# Designing a minibinder against the DNA endonuclease SmrA

The target is the DNA endonuclease SmrA from Enterobacterales.

Target sequence: MNLDDKALFLDAMEDVQPLNEPLEFRREGLQQGVIGKLRSGKYPQQASLNLLRQPVETCRKMLFRFILEAQKEGLRNVLIIHGKGREAKSHANIVRSYVARWLTEFEDVQAYCSALPHHGGGGACYVALRKTVQAKQDNWERHAKRSR

Starting binder: PTLMEEFMEALRRAKPFEIETFIRFARMLASKRDLGSEEGRREFMEDLEELMRLFIYAVRERLRREQ

Predicted structure:
Amino acid sequence: MNLDDKALFLDAMEDVQPLNEPLEFRREGLQQGVIGKLRSGKYPQQASLNLLRQPVETCRKMLFRFILEAQKEGLRNVLIIHGKGREAKSHANIVRSYVARWLTEFEDVQAYCSALPHHGGGGACYVALRKTVQAKQDNWERHAKRSR
Amino acid sequence: PTLMEEFMEALRRAKPFEIETFIRFARMLASKRDLGSEEGRREFMEDLEELMRLFIYAVRERLRREQ
């Protein structure tokens, strides 16, 4: 099976509407200025993930690992390159729809929105991550285990 | 576990529309191959195994979200 056939099957297994509009999400309590700066591309992009031409199931693994690693490094702003196709049921647009959903499932994702044209436009998104406490906690736990 | 064992478990948990979607795509894949030839049958078997893995993935993803 080619990438398009696989993506069409996974889309048909979902009860999800195609995303024809710019991506945007923010959690409750996000500071008002953060979403505005994110939309305008004013935050420096500290890392990027390229999901182009990857099977949907692979994209999930790559995104999950990337977000976890970005949080451990204390990164606040990252770019996800997922692509955008002309047709709503194209592989790229299906990946785009999955990425939008998966990002909302990460507690540490405060917001995301479609990128500006020079960062990929509708084929990429800016992601704002919250300040991590987990890296300090994990480090404390590792030191505690060694002292036994 | 084997692919068949995982597929059977996914079938037990699948919604009717998920099974119908699997059948629809299996028929489409079969129509793209020459099932009268040994090579066409081999290619279809590979397509069907890939479809089974995608079905298992999709059902498991739905169940994960519903927890």

All structures and binding effects here are computed rather than measured, and may be mistaken.

## The hydrophobic patch around target Phe9 and Met13

The first variant combines F25L and L51F, and it ranks far worse than the starting design, which serves as the reference. In that design, binder Phe25 on helix 2 rests against target Leu8, Phe9 and Ala12, while binder Leu51 on helix 3 meets target Met1 and Phe9. The variant has no reliable predicted pose. Reshaping two side chains around the same target ring may spoil their fit, but neither mutation can be blamed alone.

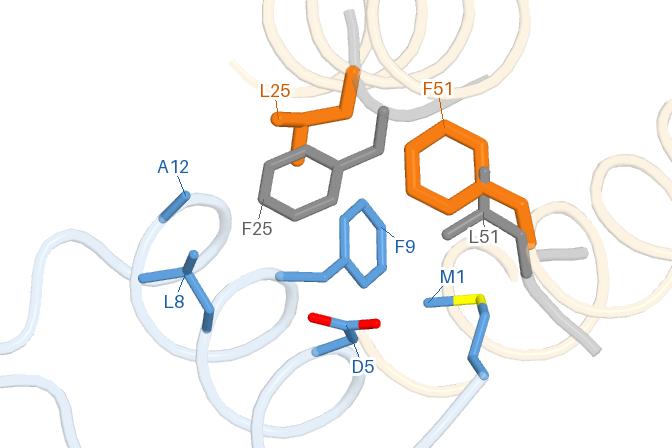
F25L and L51F near target Met1, Leu8, Phe9 and Ala12, with old side chains in gray, new ones in orange and target residues in blue. Here and below, any dashes link polar atoms that lie close in one sampled model; a bond that most other predictions lack is treated as absent in the text.

R24M with L51M is inferior by the score. Binder Arg24 on helix 2 only grazes target Ala12, whereas binder Leu51 lies against target Met1 and Phe9. Methionine is hydrophobic like leucine but longer and more flexible, so it may fit less snugly at position 51. The model cannot place this variant with confidence, which leaves the cause open.

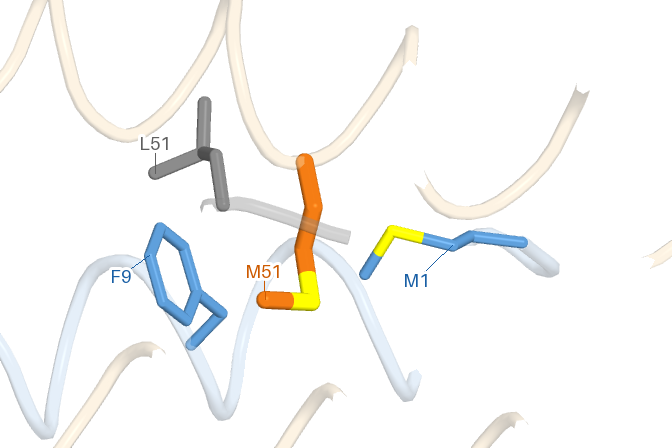
L51M beside target Met1 and Phe9.

Pairing L51A with L54Y is predicted to destabilize the complex greatly. Binder Leu54, a helical turn from Leu51, touches target Met1, Lys6, Phe9 and Leu10. No dependable pose emerges, but alanine plausibly leaves a gap, and the bulky tyrosine may crowd its surroundings without filling that gap.

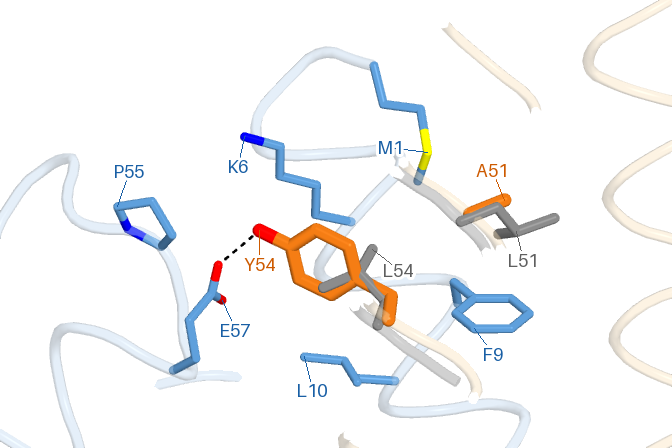
L54Y and L51A with target Met1, Lys6, Phe9 and Leu10.

F55D together with A58I is expected to hurt badly. On helix 3, binder Phe55 covers target Phe9 and Met13, and binder Ala58 also sits against that methionine. Burying a charged aspartate among such groups is usually costly, and isoleucine needs more room than alanine. Either could explain why the model finds no convincing way to dock the variant.

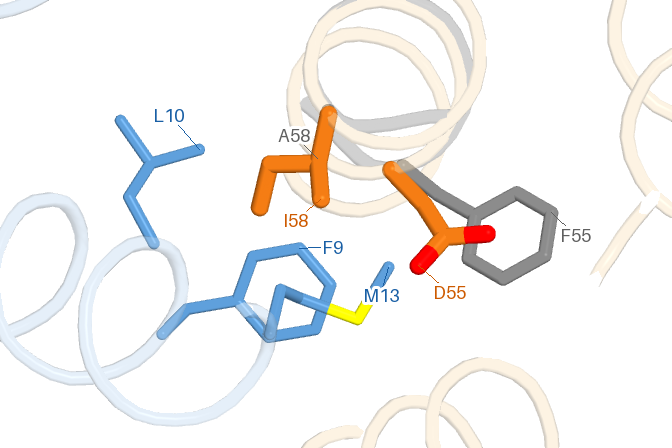
A58I and F55D, laid onto the reference pose, near target Phe9, Leu10 and Met13.

The variant carrying A58Y and R65E ranks worse. Tyrosine may be too large for the space between binder position 58 and target Met13. Binder Arg65, near the end of helix 3, forms a salt bridge with target Glu14 and lies against the like-charged target Arg101. Glutamate could repel the former and attract the latter, but the pose is too uncertain to show either.

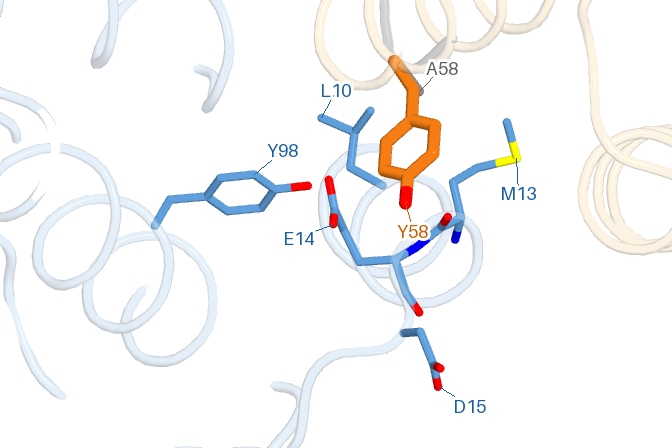
A58Y, overlaid on the reference pose, with target Leu10, Met13, Glu14 and Tyr98.

## Along the target's N-terminal segment

With K32R and Y57E, the design ranks about the same, and the reference stays. Binder position 32 on helix 2 keeps its salt bridge to target Asp5, as both side chains are positive. Binder Tyr57 on helix 3 touches target Leu10 and Glu57, whereas the glutamate replacing it finds no lasting partner.

The pose also shifts. Binder Glu61 and Arg64 lose their salt bridges to target Arg60 and Glu105, respectively, though Arg64 also escapes the like charge of target Arg60. New packing of binder Phe17 on target Glu14 and binder Glu50 on target Met1 may help offset the losses.

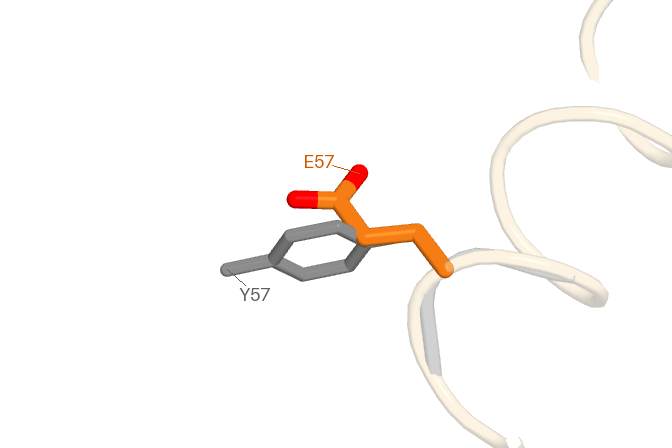
Y57E, with the old binder laid onto the new pose and no target residue near enough to draw.

F17R leaves the ranking essentially unchanged. Binder Phe17 on helix 2 leans on target Met13. Arginine instead hydrogen-bonds to the backbone of target Ala12, Met13 and Glu14, and it both touches and forms a salt bridge with target Asp15. Polar groups must shed water to pair up, which may cancel the benefit of these contacts. The mutation is not kept.

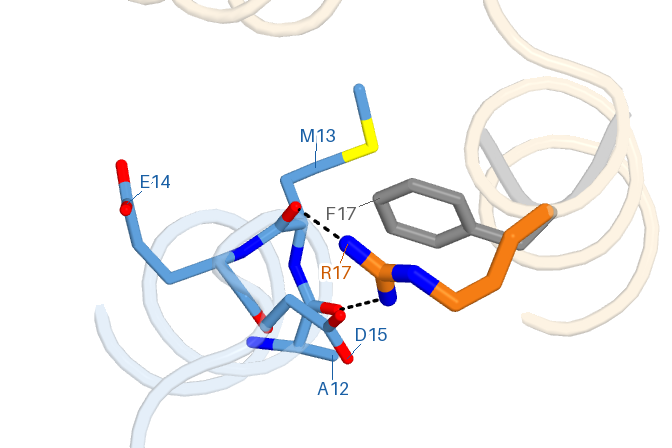
F17R alongside target Ala12, Met13, Glu14 and Asp15.

E50D is about equal to the reference by the score and is also left behind. Binder Glu50 on helix 3 hydrogen-bonds to the backbone of target Met1 and pairs with target Lys6. The shorter aspartate retains the hydrogen bond and gains packing against Met1 but loses the salt bridge, apparently an even trade.

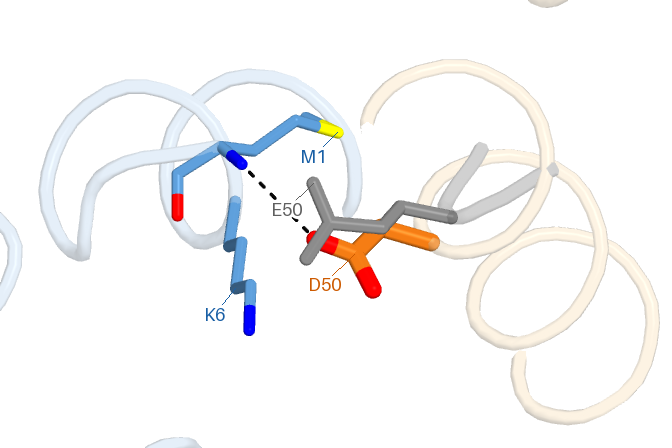
E50D next to target Met1 and Lys6.

Combining F25L with L54F gives a variant that is far inferior by the score. The original binder residues, Phe25 and Leu54, both touch target Phe9, and without them no trustworthy pose appears. A ring may be too bulky at position 54, as suspected for tyrosine. However, F25L also belongs to an earlier poorly ranked pair, so the effects cannot be separated.

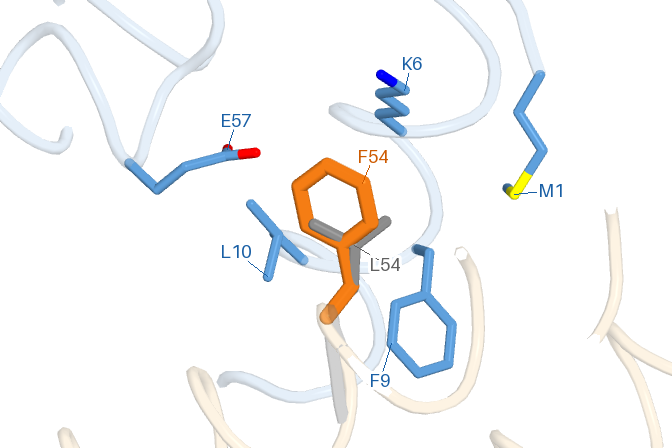
L54F, superimposed on the reference pose, with target Met1, Lys6, Phe9 and Leu10.

L29R ranks better, and this variant becomes the reference. Binder Leu29 on helix 2 contacts target Met1. Arginine preserves that contact and adds a salt bridge to target Asp5, so its long stem and positive tip seem suited to a site with both nonpolar and acidic neighbors. Elsewhere, binder Lys32 gives up its own bridge to Asp5, and target Met1 gains packing from binder Glu50 while losing it from binder Leu54.

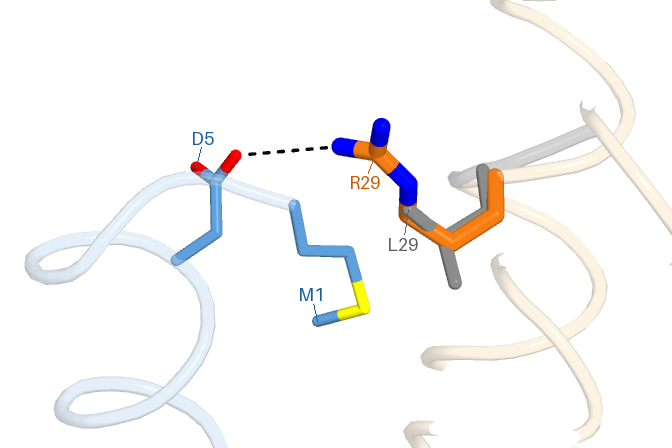
L29R with target Met1 and Asp5.

## Around target Leu10, Arg60 and Glu105

Adding F25I and Y57F is predicted to stabilize the complex greatly, and both join L29R in the reference. Binder Tyr57 touches target Leu10, Glu57 and Arg60 in the preceding design. Phenylalanine keeps these contacts and also reaches target Val56 and Trp102, while binder Glu61 gains a hydrogen bond to that tryptophan. Without its hydroxyl, the ring may settle more easily against nonpolar groups.

Binder Ile25 retains target Phe9 but not Leu8 or Ala12. Binder Thr21 also loses contact with target Phe9, as does binder Arg29 with target Met1. The new contacts cluster around position 57, but neither mutation is tested alone, so the credit belongs to the pair.

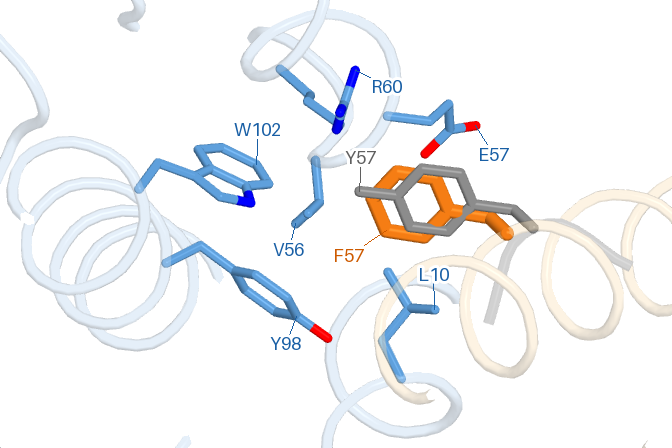
Y57F among target Leu10, Val56, Glu57, Arg60 and Trp102.

L54V is expected to hurt. Valine touches the same target residues as binder Leu54, namely Lys6, Phe9 and Leu10. Binder Thr21 and Glu50 even gain packing against target Phe9 and Lys6, respectively, so the contacts do not explain the result. The shorter valine may fill the site less well, and it is generally less favorable in a helix.

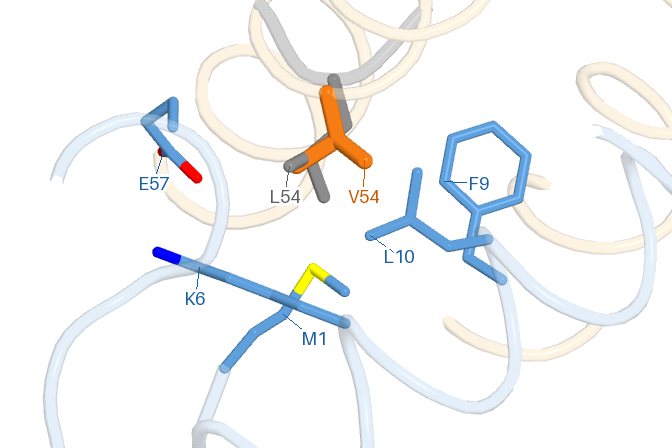
L54V facing target Lys6, Phe9 and Leu10.

R64G plus R65Y makes the design less likely to bind, by the model. Binder Arg64 forms a salt bridge with target Glu105 while sitting near the positive target Arg60, and glycine holds no steady contact. At binder position 65, tyrosine exchanges contact with target Arg101 for packing and a hydrogen bond with Glu105. Glycine's tendency to loosen helices may outweigh that gain, though the tyrosine could also contribute to the decline.

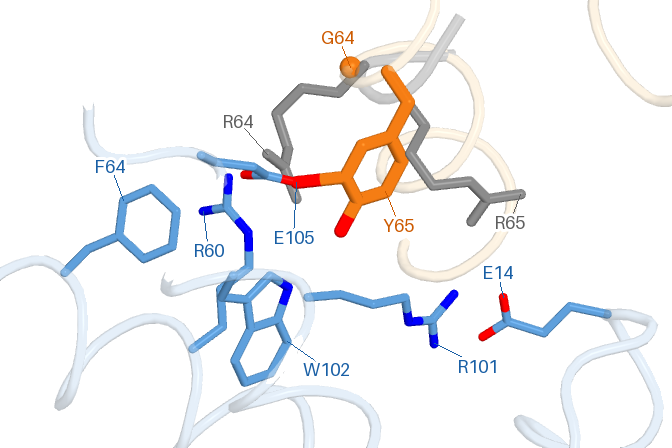
R65Y and R64G near target Arg60, Arg101 and Glu105.

R64F alone makes no appreciable difference to the ranking and is not carried forward. The binder loses both the salt bridge to target Glu105 and the repulsion from target Arg60, and its new ring rests on Glu105 and the target's own Phe64. The bridge therefore seems replaceable when the new side chain offers packing instead.

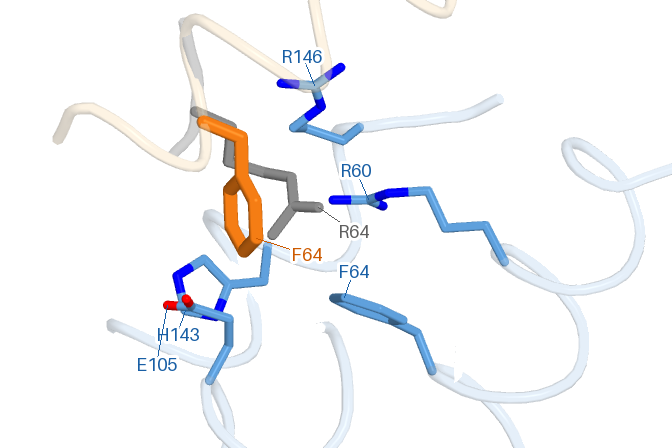
R64F, with the old binder laid onto the new pose, near target Arg60, Phe64 and Glu105.

## Packing at target Met1, Met13 and Trp102

L51N with A58S ranks far worse. Binder Leu51 lies against target Met1 and Phe9, and binder Ala58 against target Met13. Both mutations bring polar groups to nonpolar contacts, where they probably lack hydrogen-bond partners. The variant cannot be positioned reliably, and each mutation's share is unknown.

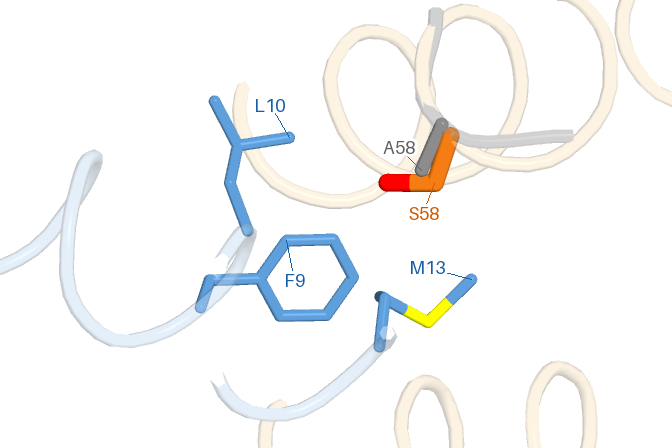
A58S, placed on the reference pose, with target Phe9, Leu10 and Met13.

By the model, E18V leaves the design far less likely to bind. Binder Glu18 on helix 2 touches target Met13, so a hydrophobic replacement might look harmless, yet no clear pose results. That contact alone does not explain so large an effect. Glutamate's reach, charge or greater helix preference may matter.

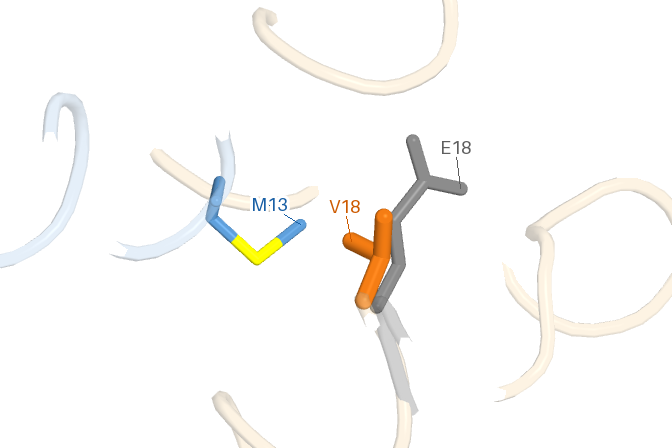
E18V, laid onto the reference pose, beside target Met13.

E50Q and F57L together are predicted to destabilize the complex severely. Glutamine lacks the charge with which binder Glu50 pairs with target Lys6. Leucine lacks the broad ring with which binder Phe57 spans target Leu10, Val56, Glu57, Arg60 and Trp102. Since E50D loses the same bridge at little cost in the starting design, suspicion leans toward F57L, but the pose is unresolved and neither mutation is isolated.

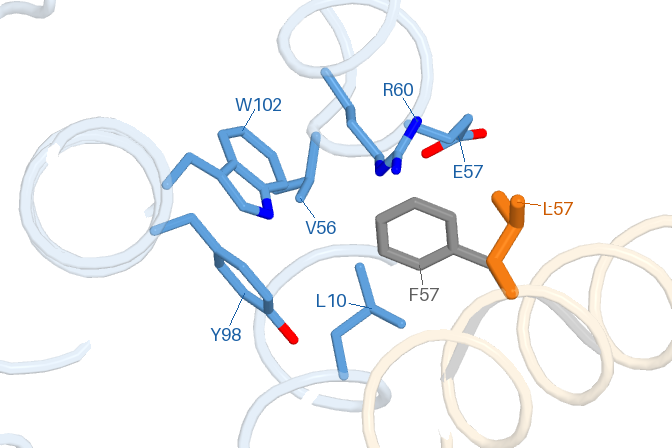
F57L, overlaid on the reference pose, with target Leu10, Val56, Arg60 and Trp102.

## The interface as a whole

The best design carries F25I, L29R and Y57F. It ranks far better than the start, and its interface is predicted with confidence.

Its sequence: PTLMEEFMEALRRAKPFEIETFIRIARMRASKRDLGSEEGRREFMEDLEELMRLFIFAVRERLRREQ

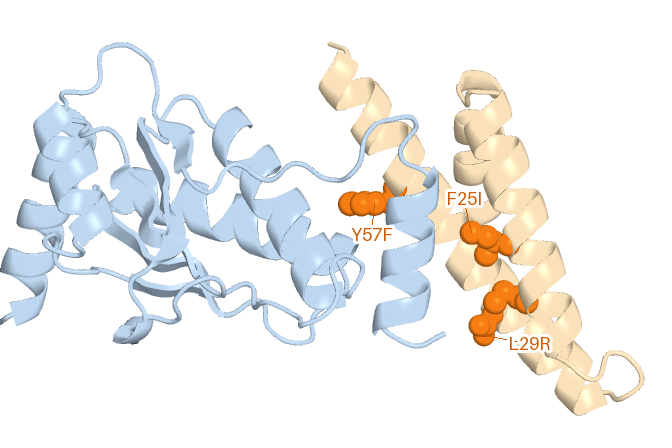
The whole final complex, with the target in pale blue, the binder in pale orange and the side chains changed by F25I, L29R and Y57F as orange spheres.

The predictions favor a closely fitted, mostly hydrophobic face over target Phe9, Leu10 and Met13. Binder Phe22, Ile25, Leu51, Leu54 and Phe55 surround target Phe9, while binder Phe17, Glu18, Thr21, Phe55 and the small Ala58 meet target Met13. Beyond this patch, they favor arginine at binder position 29 opposite target Asp5, and phenylalanine at 57, in combination with Ile25, reaching target Val56 and Trp102. Binder Glu50 and Glu61 supply acidic partners for target Lys6 and Arg60.

There is some freedom at binder positions 17, 50 and 64, where arginine, aspartate and phenylalanine, respectively, exchange contacts with little predicted effect. The predictions disfavor valine at 18 or 54. On the less direct evidence of paired mutations, they also argue against replacing Leu51 or Ala58, and against aromatic rings at 54, a negative charge at 55, leucine at 25 or 57, and glycine at 64.